Scientist: The target is the ribosome-associated translation inhibitor RaiA: MQLPLQITFRNMEPSEAVKIAIEEKAAKLEDFHDHITSCHVIVETPHRHKHQGRVHHVKVHVTLPGHEINIDHDPERSDHEDVYVSIRDAFDAAVRQLKDFTSKRAEHR

The starting nanobody is: QVQLQESGGGLVQAGESLRLSCAASGGTSSINAMGWFRQAPGKEREFVASINLNTNTPYAMDFVKGRFTISRDNSKNTLYLQMNSLKPEDTAVYYCAARRGIFLSKRPERYDYWGQGTQVTVSS

In silico complex, binder last:
């Protein structure tokens, strides 16, 4: 059975607090589209040298009937990016794309 | 219209157990998640636990972890909350709630359907 929300942690320990935050962000996506079928979130620390673990890369993939949204958010300028800021920014970008898609679809009522 | 009916509340002594039930009817194919909230006098409605109806994946708040178990029968029409080792601070009206969305949420405003509530009173 495929999970509607999948959260993958790469190069870091899974965190229940981060999972909870992502769950709430995913639920908020449904404010903007009523037929979301799945959401896959990857939280990773891509750097492997001296500063490994200080920058979080959050990817969000949202699936809709006949459409998908892919967010690949990499905050290059921060040595100490808060993972919750990375999550917020990735989901804010997803919301913007959902709003655009929904506007085109809502040309009817 | 989805309708939710709680039952199983009552007066119990600290340390005892209760099992709450929530019967769902009326268009239940449209819901994907269910949960329990509680509200003590003078307090805001508080999330207790929820479950995804498609995967049976449960989620519960830390303050009840290990004491309360959310579950449901195979038909998806009845939700349960098994409450063990009850404490006076568990005294509240317990509400069953359901959500059309596929993701779980702790926020009451994201739930579409609500029961009338069942009183749980735990005496010391």
């Amino acid at each position: 059975m495929q999970l509607p929300l999948q959260i993958t942690f790469r190069n870091m320990e899974p965190s229940e607090a981060v999972k909870i935050a992502i769950e709430e962000k995913a639920a908020k996506l449904e404010d903007f589209h009523d037929h979301i079928t799945s959401c896959h979130v990857i939280v990773e620390t891509p750097h492997r040298h001296k500063h490994q673990g200080r920058v979080h890369h959050v990817k969000v993939h949202v699936t809709l009937p006949g459409h998908e949204i892919n967010i690949d958010h990499d905050p290059e300028r921060s040595d100490h990016e808060d993972v919750y800021v990375s999550i917020r920014d990735a989901f804010d970008a997803a919301v913007r794309q959902l709003k655009d898609f929904t506007s085109k679809r809502a040309e009817h009522r | 219209q989805v309708q939710l009916q709680e039952s199983g509340g009552g007066l119990v002594q600290a340390g005892e157990s209760l099992r709450l039930s929530c019967a769902a009817s009326g268009g239940t194919s449209s819901i994907n998640a269910m949960g329990w909230f509680r509200q003590a006098p003078g307090k805001e409605r508080e999330f207790v636990a929820s479950i995804n109806l498609n995967t049976n994946t449960p989620y519960a708040m830390d303050f009840v972890k290990g004491r309360f178990t959310i579950s449901r029968d195979n038909s998806k029409n009845t939700l349960y909350l098994q409450m063990n080792s009850l404490k006076p601070e568990d005294t509240a009206v317990y509400y069953c709630a359901a959500r059309r969305g596929i993701f779980l949420s702790k926020r009451p405003e994201r739930y579409d359907y609500w029961g009338q509530g069942t009183q749980v009173t735990v005496s010391s």

Colleague: All structures and binding changes here are computed predictions, not observations.

Scientist: Numbering straight along the binder, would changing isoleucine 102 to glutamate and arginine 107 to glutamine be expected to raise or lower binding?

Colleague: Lower it sharply, the predictions say. Both sit in the CDR3 loop. Ile102 packs against the target's Pro4 and Thr37, with a backbone hydrogen bond to Glu30, while Arg107 forms a salt bridge with target Glu24. The variant has no reliable pose. Adding a negative charge and removing a positive one probably suits this acidic surface poorly. We keep the starting design.

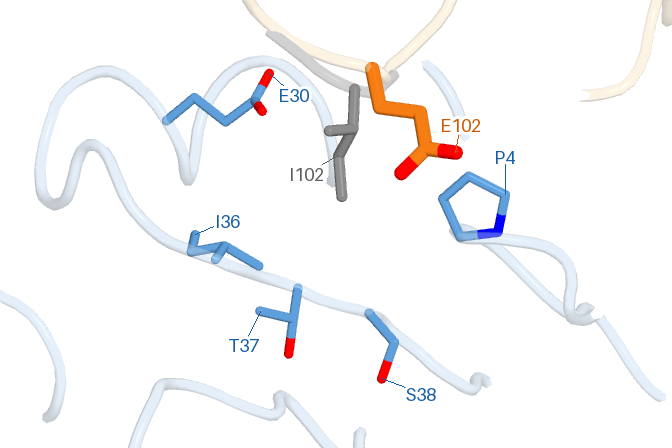
Isoleucine 102 to glutamate, overlaid on the earlier pose near target Pro4, Glu30 and Thr37, with the old side chain gray, the new orange and the target blue. Here and below, any dashes link polar atoms that lie close in one sampled model; some don't hold up in repeat predictions, and the text doesn't count them.

Scientist: Weaker or stronger with asparagine 54 to leucine and arginine 99 to isoleucine?

Colleague: Much weaker, as modelled, so both are dropped. Asn54, in CDR2, only grazes the target's Met1. Arg99, in CDR3, pairs with target Glu30 and hydrogen-bonds to the Ala27 backbone. Isoleucine's side chain can do neither, which may explain why no convincing pose emerges.

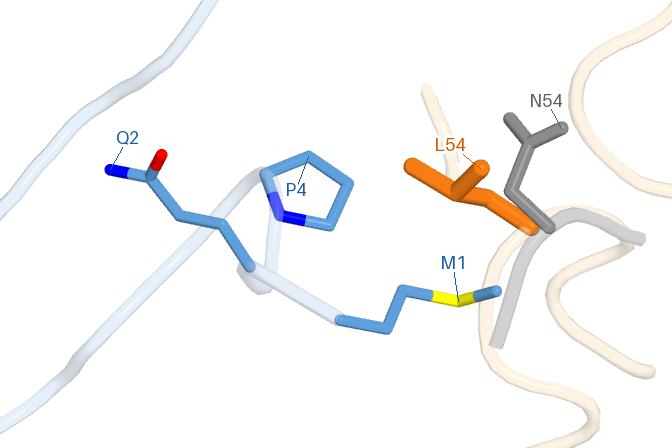
Asparagine 54 to leucine, overlaid on the earlier pose near target Met1, Gln2 and Pro4.

Scientist: Is arginine 99 to phenylalanine, with isoleucine 102 to phenylalanine, an upgrade?

Colleague: No, a large predicted downgrade, with no dependable pose. A ring at 99 cannot pair with the target's Glu30, and one at 102 may crowd its Pro4. Either could be responsible, and neither stays.

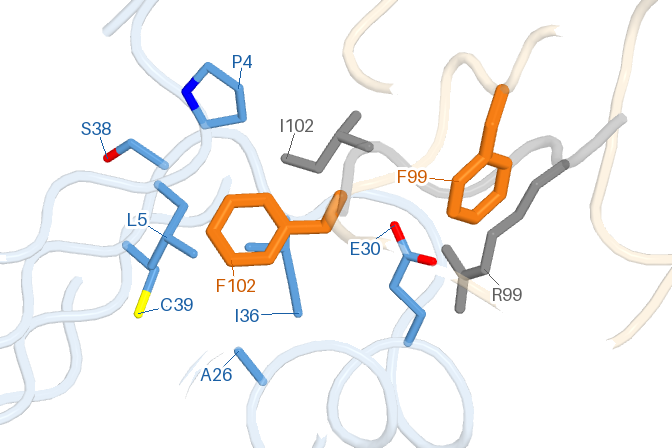
Arginine 99 and isoleucine 102, each to phenylalanine, near target Pro4, Glu30 and Ile36.

Scientist: Should I expect phenylalanine 103 to tyrosine and serine 105 to glycine to boost binding?

Colleague: No, expect a steep decline. The binder's Phe103 nestles between the target's helix and strands, against Pro4, Leu5, Ala26, Ala27, Glu30, Ile36 and Cys39. Tyrosine's hydroxyl may not fit that largely nonpolar pocket, and glycine cannot make the side-chain hydrogen bond Ser105 offers target Glu24. The pose becomes uncertain, and the starting design stands.

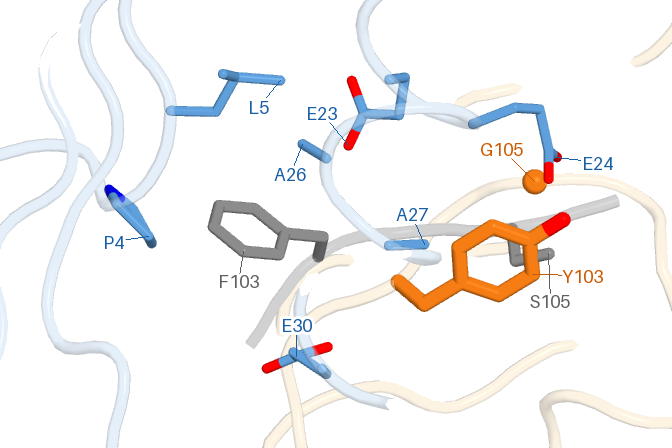
Phenylalanine 103 to tyrosine and serine 105 to glycine, overlaid on the earlier pose near target Leu5, Glu24 and Ala26.

Scientist: With leucine 104 to arginine and lysine 106 to arginine, is it predicted to bind worse?

Colleague: No, far better by prediction, making this the best design so far. Leu104 rests on the target's Glu23 and hydrogen-bonds to it through the backbone. Arg104 trades that bond for a salt bridge, plausibly a better match for an acidic helix. Arg106 keeps lysine's packing on target Ile20 but loses a backbone bond to Glu24. Elsewhere, the binder's Tyr59 leaves Ile20 to hydrogen-bond with Glu23, its Thr57 meets Leu3, and its Phe103 reaches Ser38. The two changes share the credit.

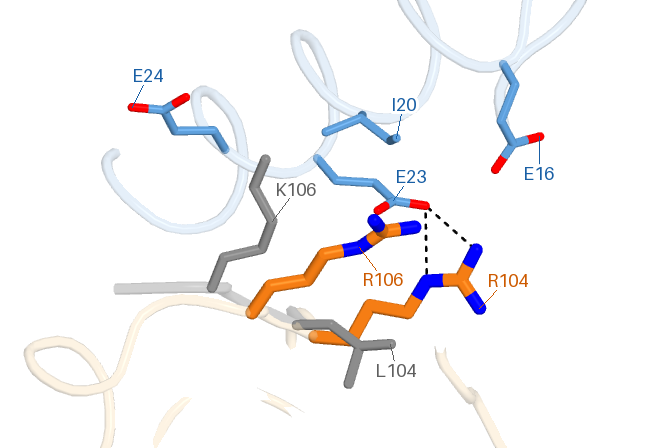
Leucine 104 and lysine 106, each to arginine, near target Ile20, Glu23 and Glu24.

Scientist: Against that design, would arginine 104 to leucine and arginine 106 to phenylalanine be expected to raise or lower binding?

Colleague: They are predicted to lower it a lot. The pose shifts: Leu104 lies on the target's Ala27 with no salt bridge to Glu23, and Phe106 leaves Ile20, only brushing Glu24 and Ala27. The binder's Tyr59 loses its hydrogen bond, and its Phe103 loses Pro4 and Ser38. Positive charge seems to help position this loop, so both arginines stay.

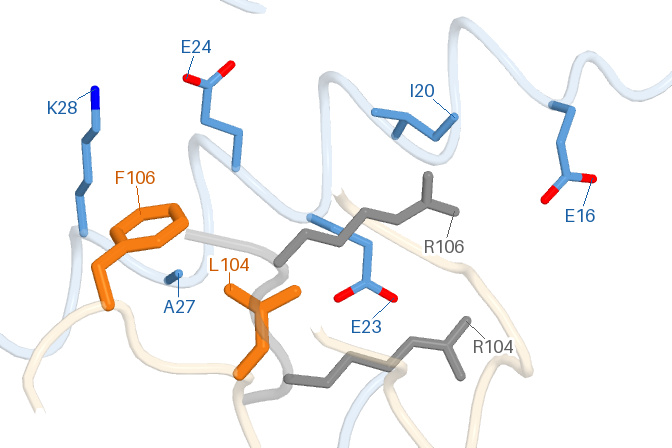
Arginine 104 to leucine and arginine 106 to phenylalanine, near target Ile20, Glu23, Glu24 and Ala27.

Scientist: Weaker or stronger with tyrosine 59 to aspartate and phenylalanine 103 to tryptophan?

Colleague: Predicted to be much weaker, with no trustworthy pose. Aspartate replaces a hydrogen-bond partner of the target's Glu23 with a charge that could repel it, and tryptophan may be too bulky for the pocket. Neither is kept.

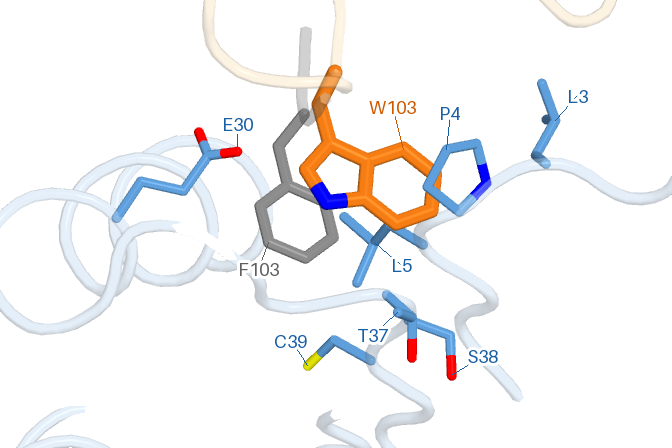
Phenylalanine 103 to tryptophan, overlaid on the earlier pose near target Pro4, Leu5 and Cys39.

Scientist: Is alanine 33 to leucine, with asparagine 56 to glycine, an upgrade?

Colleague: Yes, a predicted upgrade, and both join the best design so far. Neither position, in CDR1 and CDR2 respectively, touches the target consistently before or after. The binder's Arg99 regains its bond to the target's Ala27 backbone, while its Arg110 loses contact with Ala27. The loops may settle differently, but the contacts don't really explain the gain.

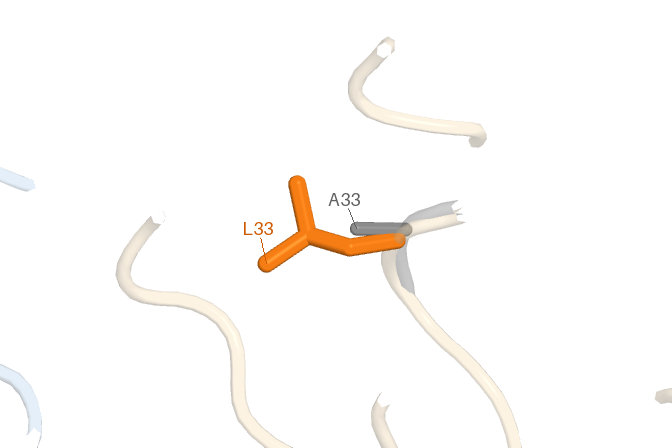
Alanine 33 to leucine, with no target residue close enough to draw.

Scientist: Should I expect a boost from threonine 57 to leucine and phenylalanine 103 to threonine?

Colleague: No, expect a large decline, so we keep neither. Thr57 lies against the target's Leu3, but without a credible pose I can't say whether leucine would. Small, polar threonine at 103 probably leaves much of the pocket empty.

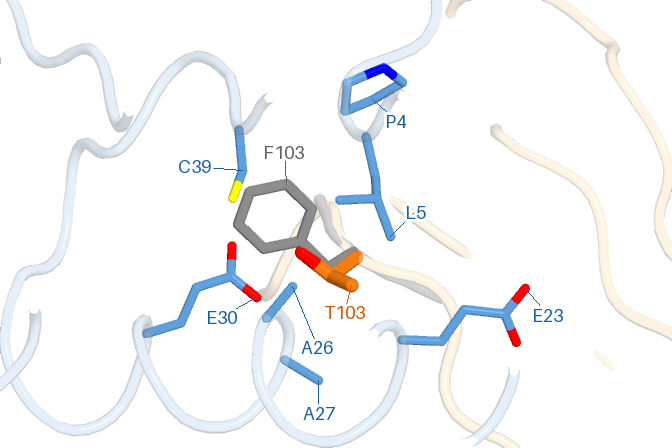
Phenylalanine 103 to threonine, overlaid on the earlier pose near target Leu5, Ala26 and Cys39.

Scientist: Are threonine 55 to phenylalanine and phenylalanine 103 to valine expected to make it bind worse?

Colleague: Yes, far worse in the predictions, with no settled pose, so both are discarded. Thr55 packs on the target's Met1, where a ring might be awkward. Valine is nonpolar but much shorter than Phe103. This round can't separate their effects.

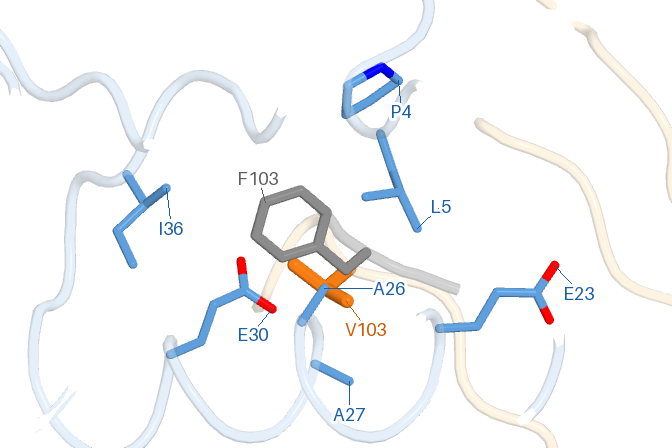
Phenylalanine 103 to valine, overlaid on the earlier pose near target Pro4, Leu5 and Ala26.

Scientist: Would threonine 55 to serine and arginine 99 to glutamine be predicted to raise or lower binding?

Colleague: Lower it greatly, as modelled, and no firm pose emerges. Serine removes a methyl group beside the target's Met1. Glutamine can hydrogen-bond but cannot form a salt bridge with target Glu30, which hints that 99 needs charge, though it never changes alone. Neither carries forward.

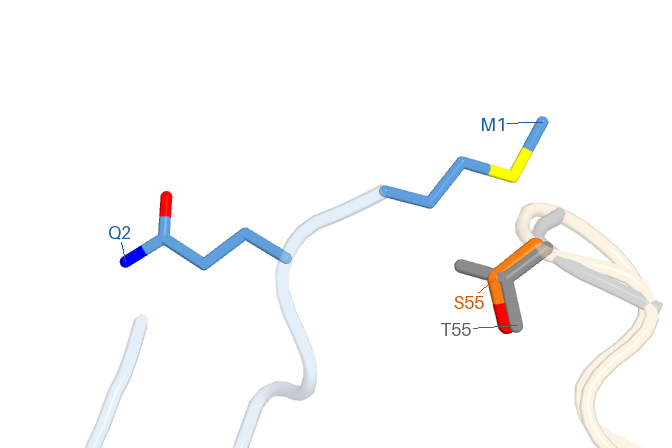
Threonine 55 to serine, overlaid on the earlier pose near target Met1 and Gln2.

Scientist: Weaker or stronger with just phenylalanine 103 to valine?

Colleague: Much weaker, as computed. This change alone is enough to lose a reliable pose. Being nonpolar seems insufficient: the side chain probably has to span the pocket, from the target's Ala26 to its Cys39. Phe103 stays.

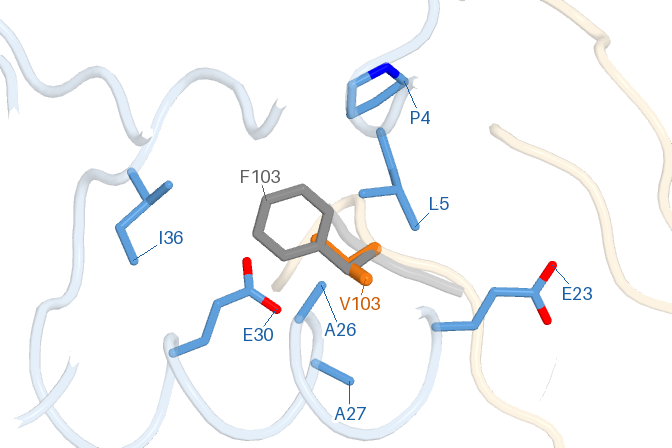
Phenylalanine 103 to valine, overlaid on the earlier pose near target Leu5, Ala26 and Ile36.

Scientist: Is glycine 101 to alanine an upgrade?

Colleague: No, a major predicted downgrade, so glycine stays. Gly101 only skims the target's Glu30, yet alanine leaves no convincing pose. That contact explains little. Perhaps CDR3 needs a backbone bend that glycine allows, or has no room for a methyl group.

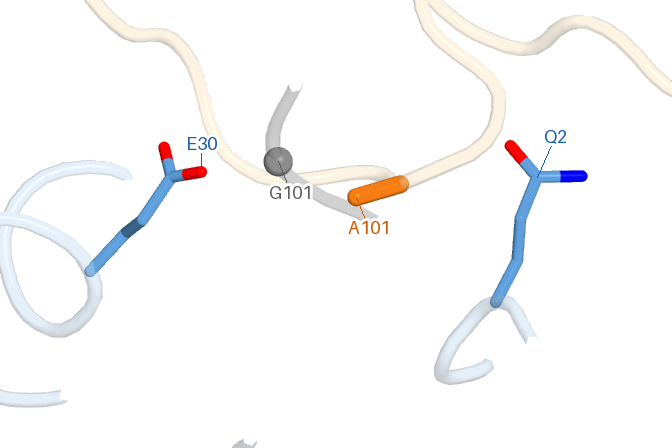
Glycine 101 to alanine, near target Gln2 and Glu30.

Scientist: Should I expect serine 105 to lysine to boost binding?

Colleague: No, expect a sharp decline. Ser105 hydrogen-bonds to the target's Glu24, and although lysine has the complementary charge, the pose becomes unreliable. The site probably calls for a short hydrogen-bonding group close to the helix. Serine remains.

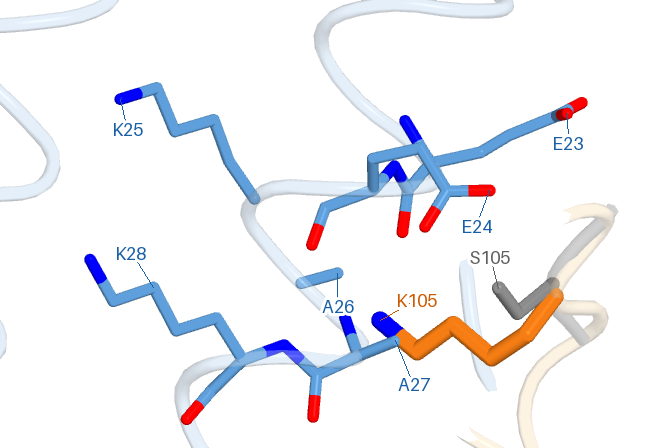
Serine 105 to lysine, overlaid on the earlier pose near target Glu23, Glu24 and Ala27.

Scientist: With leucine 33 to alanine and arginine 104 to leucine, is it expected to bind worse?

Colleague: Yes, much worse by prediction, so neither reversal is kept. Position 33 makes no steady contact either way. Leu104 gives up the salt bridge and just brushes the target's Glu23 and Ala27, while the binder's Arg110 regains Ala27. Both rounds that remove Arg104 fare badly, suggesting the bridge matters, though each includes another change.

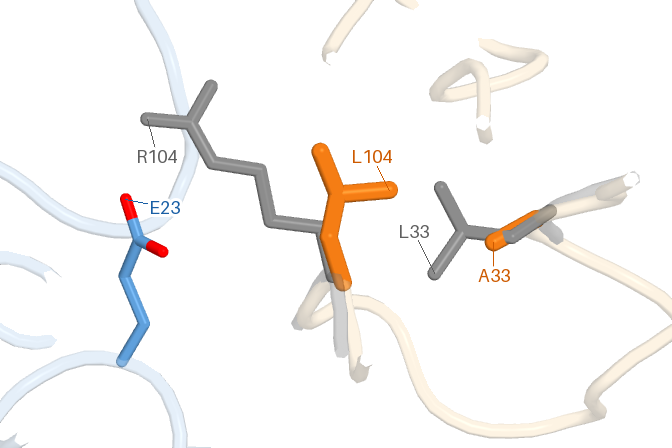
Arginine 104 to leucine and leucine 33 to alanine, with target Glu23.

Scientist: Would threonine 57 to valine be expected to raise or lower binding?

Colleague: Raise it, the predictions say, so it is kept. Both residues pack against the target's Leu3. Valine has nearly the same shape, with a methyl in place of the hydroxyl, which presumably suits that nonpolar neighbor better.

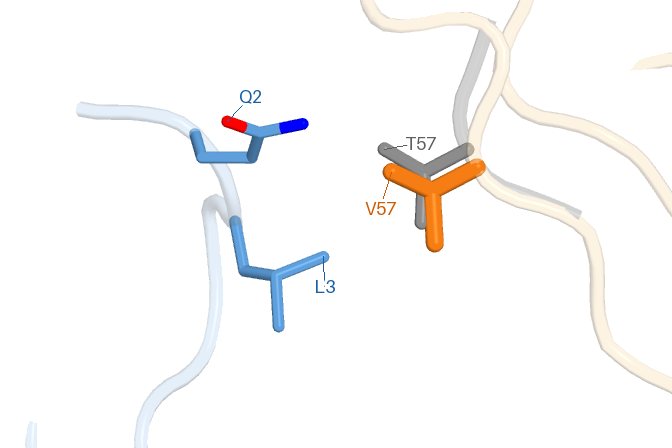
Threonine 57 to valine, near target Gln2 and Leu3.

Scientist: Which design is best overall?

Colleague: The one carrying Leu33, Gly56, Val57, Arg104 and Arg106. It has a confidently modelled interface and is predicted to bind far better than the start: QVQLQESGGGLVQAGESLRLSCAASGGTSSINLMGWFRQAPGKEREFVASINLNTGVPYAMDFVKGRFTISRDNSKNTLYLQMNSLKPEDTAVYYCAARRGIFRSRRPERYDYWGQGTQVTVSS

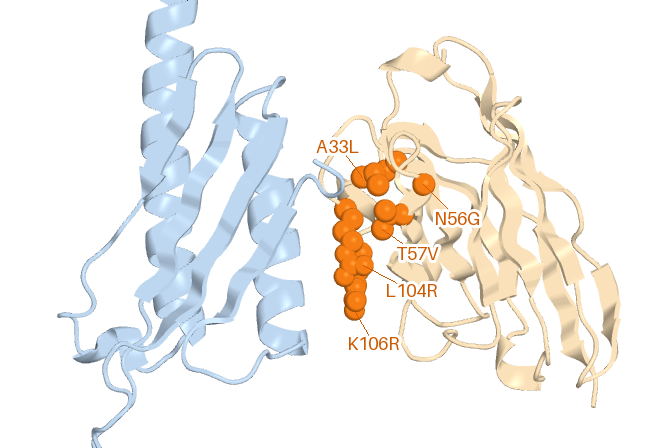
The final complex, with the target pale blue, the binder pale orange and the changed side chains as orange spheres.

Scientist: What does this target want from a binder?

Colleague: The predictions favor a CDR3 that sets Phe103 in the pocket between helix and strands, with Ile102 against the target's Pro4 and Thr37. Along the acidic helix they favor arginines: the binder's 99, 104 and 110 pair with target Glu30, Glu23 and Asp31, while 106 and 107 lie against Ile20 and Glu24. They also favor glycine at 101, serine at 105, a compact nonpolar residue at 57, and Leu33 with Gly56 away from the contact surface.

They argue against shrinking Phe103 or lengthening 101 or 105. Less certainly, because those changes come in pairs, they disfavor enlarging Phe103, removing the arginines or placing acidic residues near the target's glutamates.